The target was the bacterial hydrogenase maturation factor HypC, a small protein that helps assemble nickel-iron hydrogenases.

Target sequence: MCLGIPGRIVEISDPTRKLATIDVAGVRREVNVMCIEGDAPLDTLVGAWVLIHVGFAMSRIDEEEARATLDILAQMGEAEDEVAAMRASERMLGAER

Starting binder, 83 residues: SERKKLLELIRRQIKIARRLLDQPKGPPEVVKELAKDLYREMKRTLEEVGEEDPDLAPEAEQLIRLAEGVFLAIMARAEKLSQ

Here is the predicted structure of the unmutated complex.
């Protein structure tokens, strides 16, 4: 499933490539934030909730909508499959050393 | 039901996508491509739900039409900004 998933920006990991680290239900990922870059510096995005699709943050969303969406994902049981896939990617921590 | 919750998830994501019409950010060509990809995935998912569960097929078809309208508007707006 490649539907949009909410996540929260926790840091700007590569400003030149427009990459940010996103927290998705406790799992960290890198996404491209060029689509939500405005006139303000990229680091002002830290703390924002975003809808993530195919490795991009498509839009900012409010926290209440993000949490409601994540609650549905958690209730579906398929959120566990998605989290397991994200945790498998996280086990590649050695690849990032 | 798991498929019913998936329809609710998609309904919420369509609502979120509709808000994008008020937030013009990012390169228009990238925005158009992302919106098209998301709509394509929503449509594919909804078609699979309708094929696997005939009781949900009418709702899935309604959501396909709702999603199409929202994402066409997003793509049209992004196209206007690219001019």
């Amino acid at each position: 499933m490649c539907l949009g998933i909410p996540g929260r920006i926790v840091e700007i990991s590569d400003p030149t490539r427009k990459l940010a680290t996103i927290d998705v239900a406790g799992v960290r990922r890198e996404v491209n934030v060029m689509c939500i870059e405005g006139d303000a510096p990229l680091d002002t995005l830290v703390g924002a909730w975003v809808l993530i699709h195919v490795g991009f943050a498509m839009s900012r969303i409010d926290e209440e909508e993000a949490r409601a969406t994540l609650d549905i994902l958690a209730q579906m049981g398929e959120a566990e499959d998605e989290v397991a896939a994200m945790r498998a990617s996280e086990r590649m921590l050695g690849a990032e050393r | 039901s798991e498929r019913k919750k998936l329809l609710e998830l998609i309904r919420r994501q369509i609502k979120i996508a509709r808000r994008l019409l008020d937030q013009p950010k990012g390169p228009p060509e990238v925005v158009k491509e992302l919106a098209k990809d998301l709509y394509r995935e929503m449509k594919r998912t909804l078609e699979e739900v309708g094929e696997e569960d005939p009781d949900l097929a009418p709702e899935a078809e309604q959501l396909i039409r709702l999603a199409e309208g929202v994402f066409l508007a997003i793509m049209a707006r992004a196209e206007k900004l690219s001019q």

The site comprised the target's N-terminal loop (M1 to G4), a strand surface bearing L51, H53, F56 and M58, neighbouring loops, and a helical stretch from E65 to E80. Helix 1 of the binder lay along that stretch and the N-terminal loop, while helix 2 covered H53, F56 and M58. Structures and binding changes alike were computed, not measured in the laboratory. Each design was compared with the baseline, the best binder up to that point.

The first design combined L20A, Q23G and P27D and was expected to be a weaker binder. In the binder's loop, P27 had rested against target M34, which aspartate only grazed. Position 20 in helix 1 was marginal to the interface before and after, and position 23 held no lasting contact. Lost nonpolar packing may have contributed, but the three replacements could not be separated.

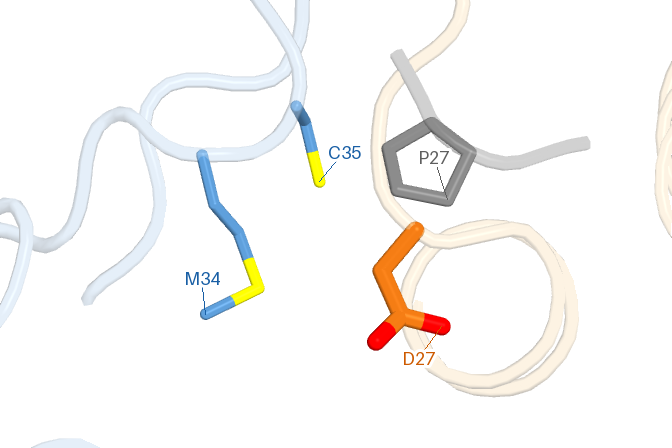
P27D beside target M34 and C35, with the old side chain in gray, the new one in orange and target residues in blue. Here and below, any dashes link polar atoms that lie close in one sampled model; the text counts only contacts that most of the models share.

E8Q, in helix 1, was predicted to be tolerated. Glutamate had packed against target I72, whereas glutamine only brushed it, suggesting that neither the charge nor this contact mattered much.

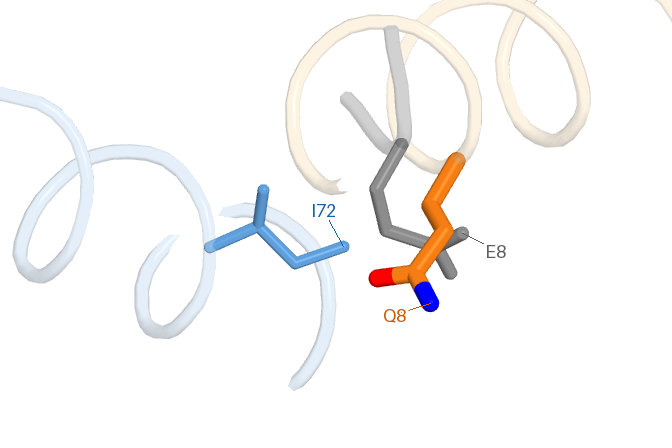
E8Q with target I72.

Predicted affinity held steady with K5R. Like lysine, arginine at this helix 1 position hydrogen-bonded to target Q75 and lay against Q75 and M76, as suits two long side chains with polar tips.

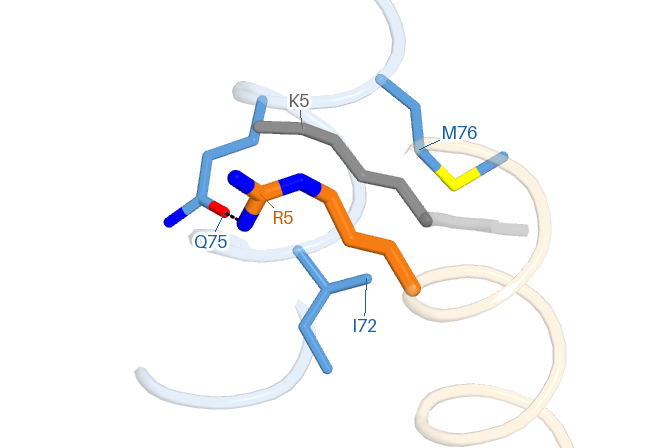
K5R with target I72, Q75 and M76.

The loop replacement Q23K was expected to leave affinity unchanged. Neither residue engaged the target consistently, so the added charge had no evident partner.

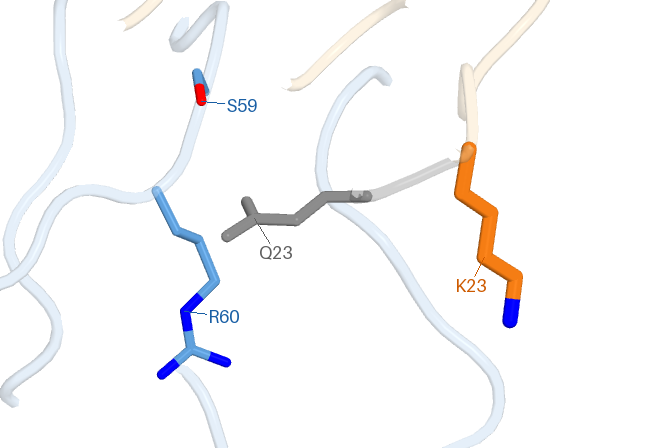
Q23K with target S59 and R60.

L34A, in helix 2, was predicted to be damaging. Leucine had packed against target F56 and M58, and with alanine no reliable binding arrangement emerged. A methyl group was probably too small to cover this hydrophobic patch.

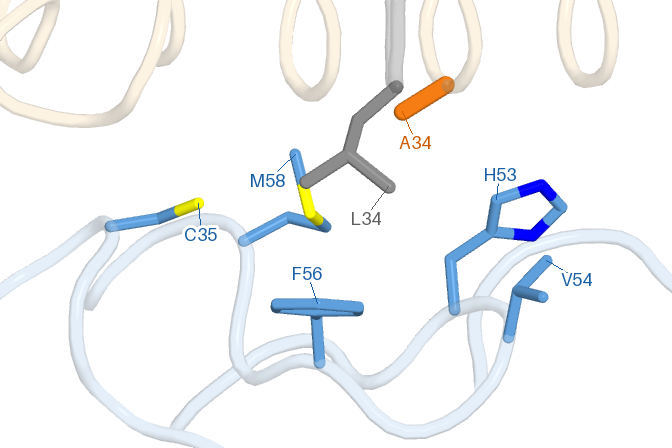
L34A with target C35, H53, V54, F56 and M58.

With G26M, predicted affinity stayed about level. The loop glycine had just reached target M34 and C35, and methionine formed no persistent contact, so its extra nonpolar surface apparently went unused.

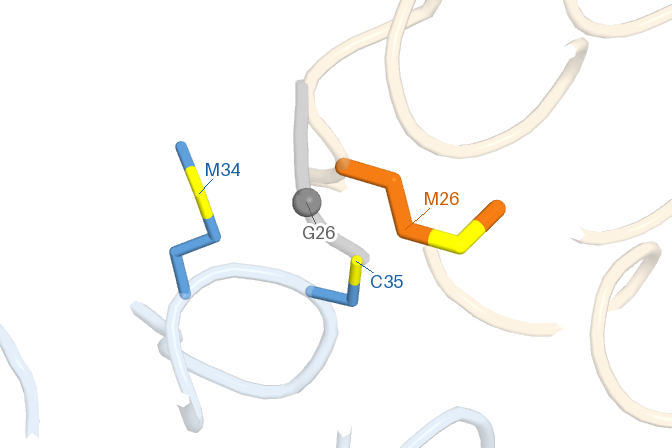
G26M with target M34 and C35.

L9H was expected to reduce affinity. This helix 1 leucine had sat against target I72, L73 and M76, and the histidine design could not be placed on the target with confidence. Burying a polar ring among these nonpolar side chains was plausibly costly.

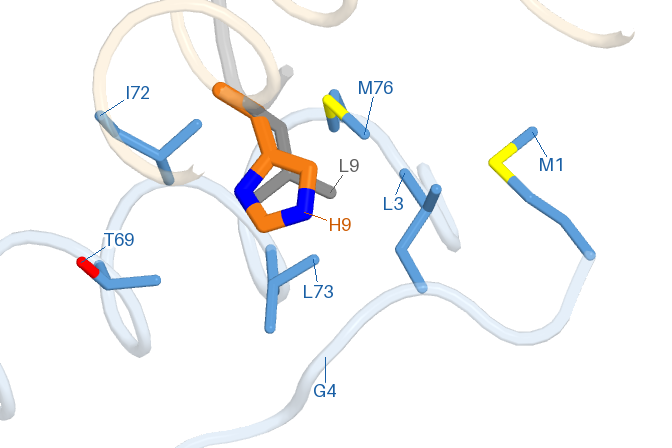
L9H with target L3, T69, I72, L73 and M76.

At the same position, L9F was predicted to be tolerated. Phenylalanine kept target L73 and M76, gave up I72 and reached L3 and T69. Taken with the histidine result, this suggested that a ring could fit here provided it was hydrophobic.

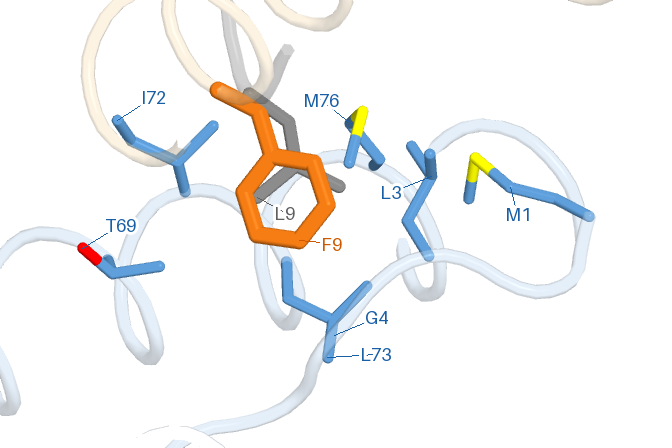
L9F with target L3, T69, I72, L73 and M76.

Predicted affinity fell with L34W. Tryptophan retained target M58 but exchanged F56 for H53, and binder L38 lost its own contact with M58. Since alanine had also fared poorly, the patch seemed to favor a side chain of about leucine's size and shape.

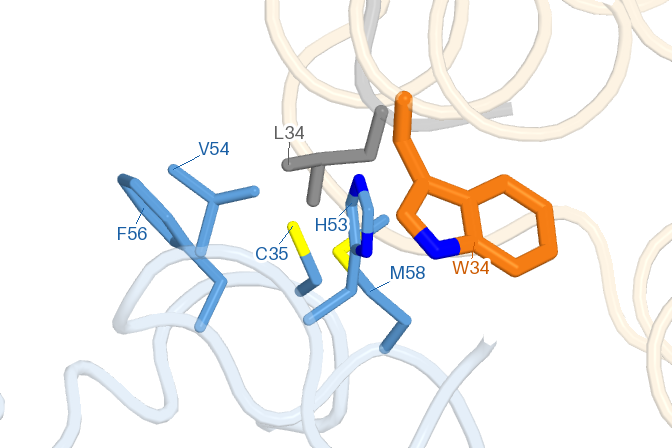
L34W with target C35, H53, V54, F56 and M58.

D37S, in helix 2, was predicted to be advantageous. Aspartate had simply leaned on target H53, whereas serine formed a hydrogen bond to it. The small hydroxyl may have been better placed to pair with the histidine than the carboxylate was. This design became the baseline.

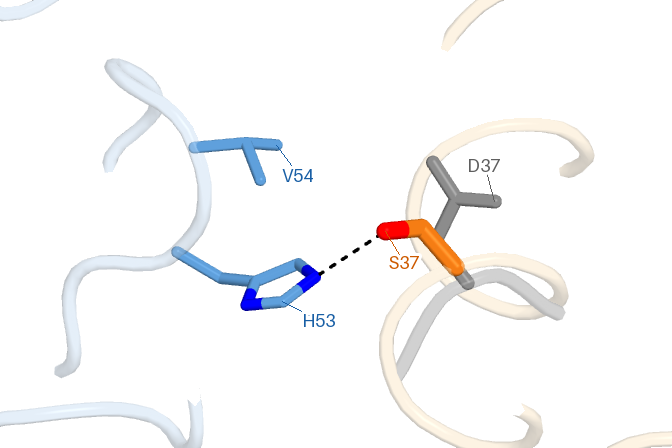
D37S with target H53 and V54.

On that background, K5S had little effect on predicted affinity. Serine still touched target M76 but lost the packing against Q75. With arginine also tolerated, position 5 appeared to need neither length nor charge.

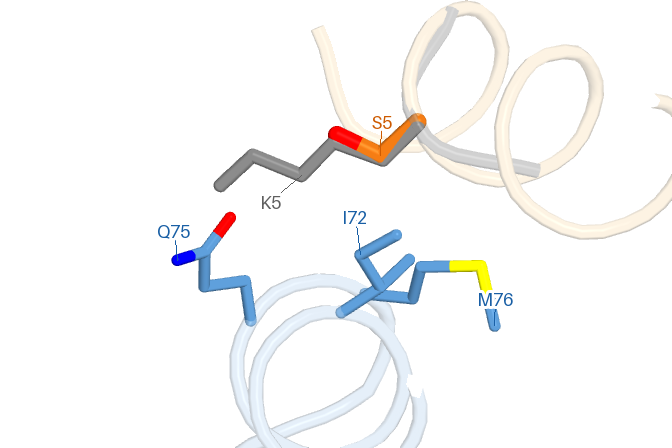
K5S with target I72, Q75 and M76.

The Q13I design was expected to bind about as well as the baseline. Glutamine, in helix 1, had hydrogen-bonded to the backbone of target G4, and isoleucine kept only the packing there. A salt bridge appeared between binder R19 and target D62, so the hydrogen bond may have been either dispensable or compensated.

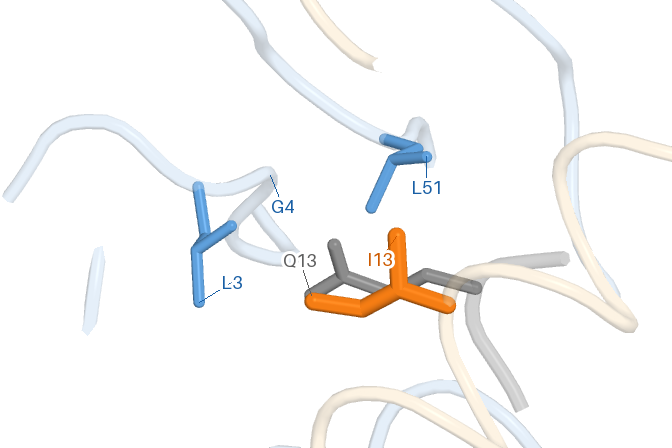
Q13I with target L3, G4 and L51.

V31Y was expected to give a weaker binder. Valine, in helix 2, had scarcely reached target C35, while tyrosine packed against it, and binder E41 lost contact with target C2. The large ring might have shifted the helix, but the contacts offered no clear explanation.

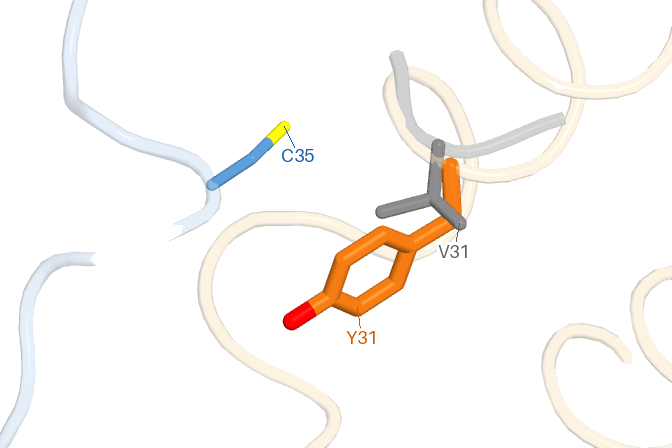
V31Y with target C35.

L38W was predicted to be damaging. This helix 2 leucine had packed against target L3, H53 and M58. Tryptophan preserved a backbone hydrogen bond to H53 but packed only on M58, which binder L34 no longer touched. Despite new contacts elsewhere, the indole seemed to fit poorly where the target's N-terminal loop met its strands.

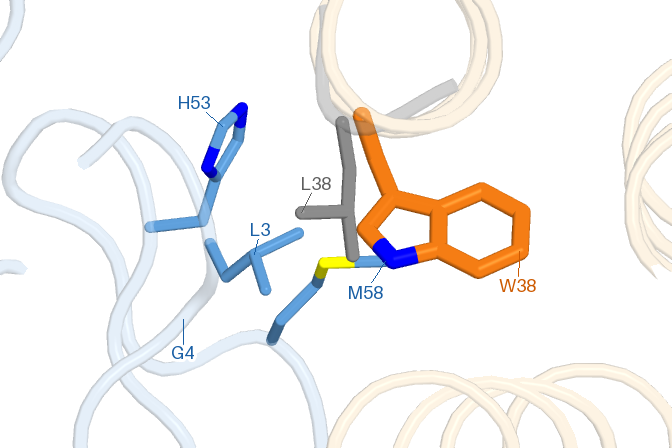
L38W with target L3, G4, H53 and M58.

Predicted affinity rose with E2R, at the start of helix 1. Glutamate had touched target M76 while lying near the like charge of target E78. Arginine kept M76 and added packing and a salt bridge with target E80. Reversing the charge probably turned repulsion into attraction at this acidic end of the site. The new baseline carried both E2R and D37S.

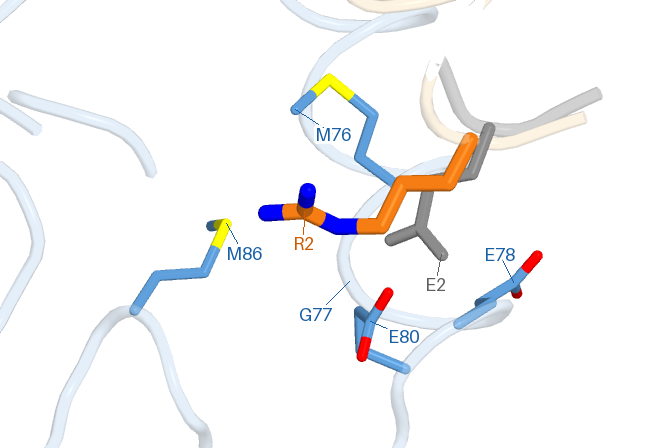
E2R with target M76, E78 and E80.

G50A, in helix 2, was predicted to be neutral. Neither residue made a stable contact with the target, consistent with a position outside the interface.

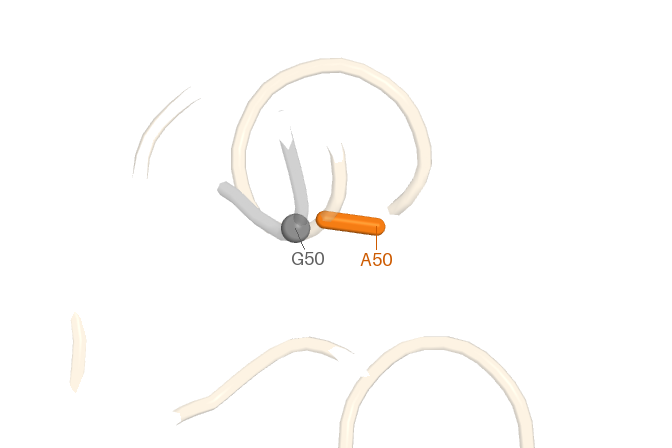
G50A, with no target residue near enough to be drawn.

R12Y, in helix 1, was expected to reduce affinity. Arginine had formed a salt bridge with target E65, whereas tyrosine packed against E65 and A68. With the rest of the baseline unchanged, this packing apparently did not make up for the lost charge pair.

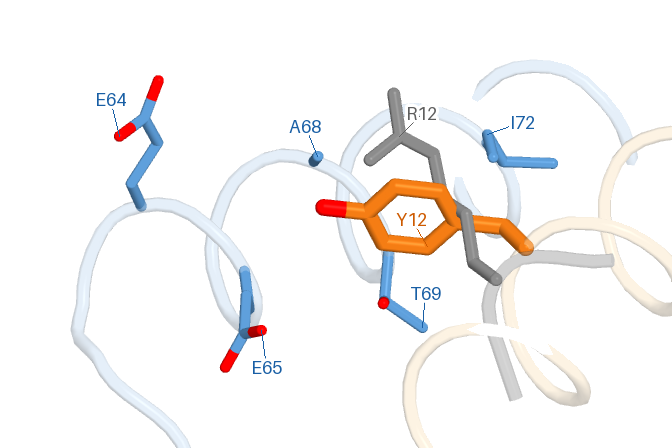
R12Y with target E65, A68 and I72.

For L38N, predicted affinity fell. Asparagine, like tryptophan, kept the backbone hydrogen bond to target H53 and the contact with M58, but no longer packed on L3 or H53. The shared loss suggested that leucine's nonpolar fit among all three residues was what counted.

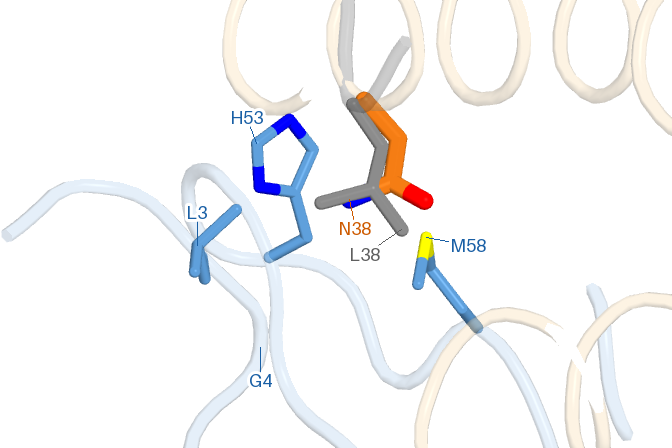
L38N with target L3, G4, H53 and M58.

The combination of R12Y, I16F and K36E was expected to enhance affinity. Tyrosine again gave up the salt bridge to target E65, but now packed against I72 as well as E65 and A68. One turn along helix 1, phenylalanine kept isoleucine's contacts with target L51, I61 and E65, and added T69 and a backbone hydrogen bond to S59. Position 36, in helix 2, had no steady contact with either side chain, while binder K15 newly reached target E65.

Because R12Y alone had been predicted to be damaging, its effect evidently depended on the accompanying changes or was outweighed by them. The two rings may have formed a continuous surface against the target, but neither I16F nor K36E was tried alone. All three replacements were kept.

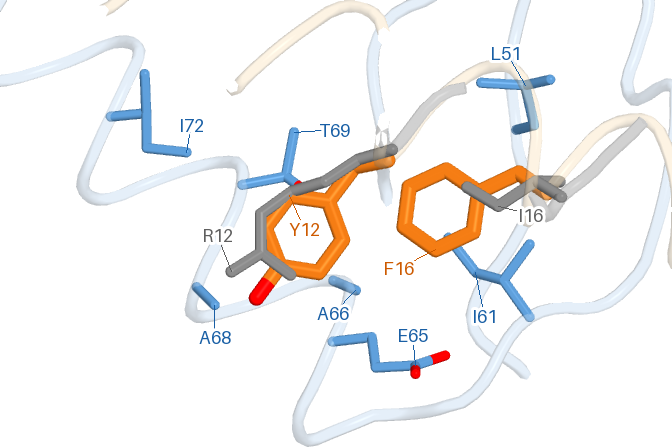
I16F and R12Y with target L51, I61, E65, A68, T69 and I72.

This design was the best overall, carrying E2R, R12Y, I16F, K36E and D37S. It was expected to be a far stronger binder than the starting design, and its interface was modelled with confidence.

Final binder: SRRKKLLELIRYQIKFARRLLDQPKGPPEVVKELAESLYREMKRTLEEVGEEDPDLAPEAEQLIRLAEGVFLAIMARAEKLSQ

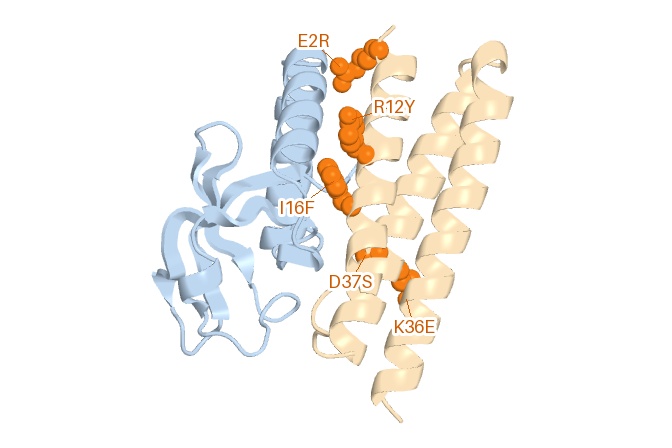
The final complex, with the target in pale blue, the binder in pale orange and side chains that differ from the start as orange spheres.

Overall, the predictions favored a hydrophobic core built on three binder positions. Position 9 needed a nonpolar side chain, leucine or phenylalanine, against the target helix around L73. Leucine was preferred at position 34, over target F56 and M58, and at position 38, among target L3, H53 and M58.

Around that core, they favored serine at binder position 37, hydrogen-bonded to target H53, and arginine over glutamate at position 2, near the target's acidic E78 and E80, although in the final model R2 only packed against target A79. Aromatic residues at binder positions 12 and 16 were favored as part of a set with E36, in a complex where binder K15 supplied a salt bridge to target E65. Binder positions 5, 8, 13, 23, 26 and 50 accepted the single replacements tried. The predictions argued against polar residues at 9 or 38, alanine at 34, bulky rings at 31, 34 or 38, the joint replacement of L20, Q23 and P27 tried here, and tyrosine at 12 on its own.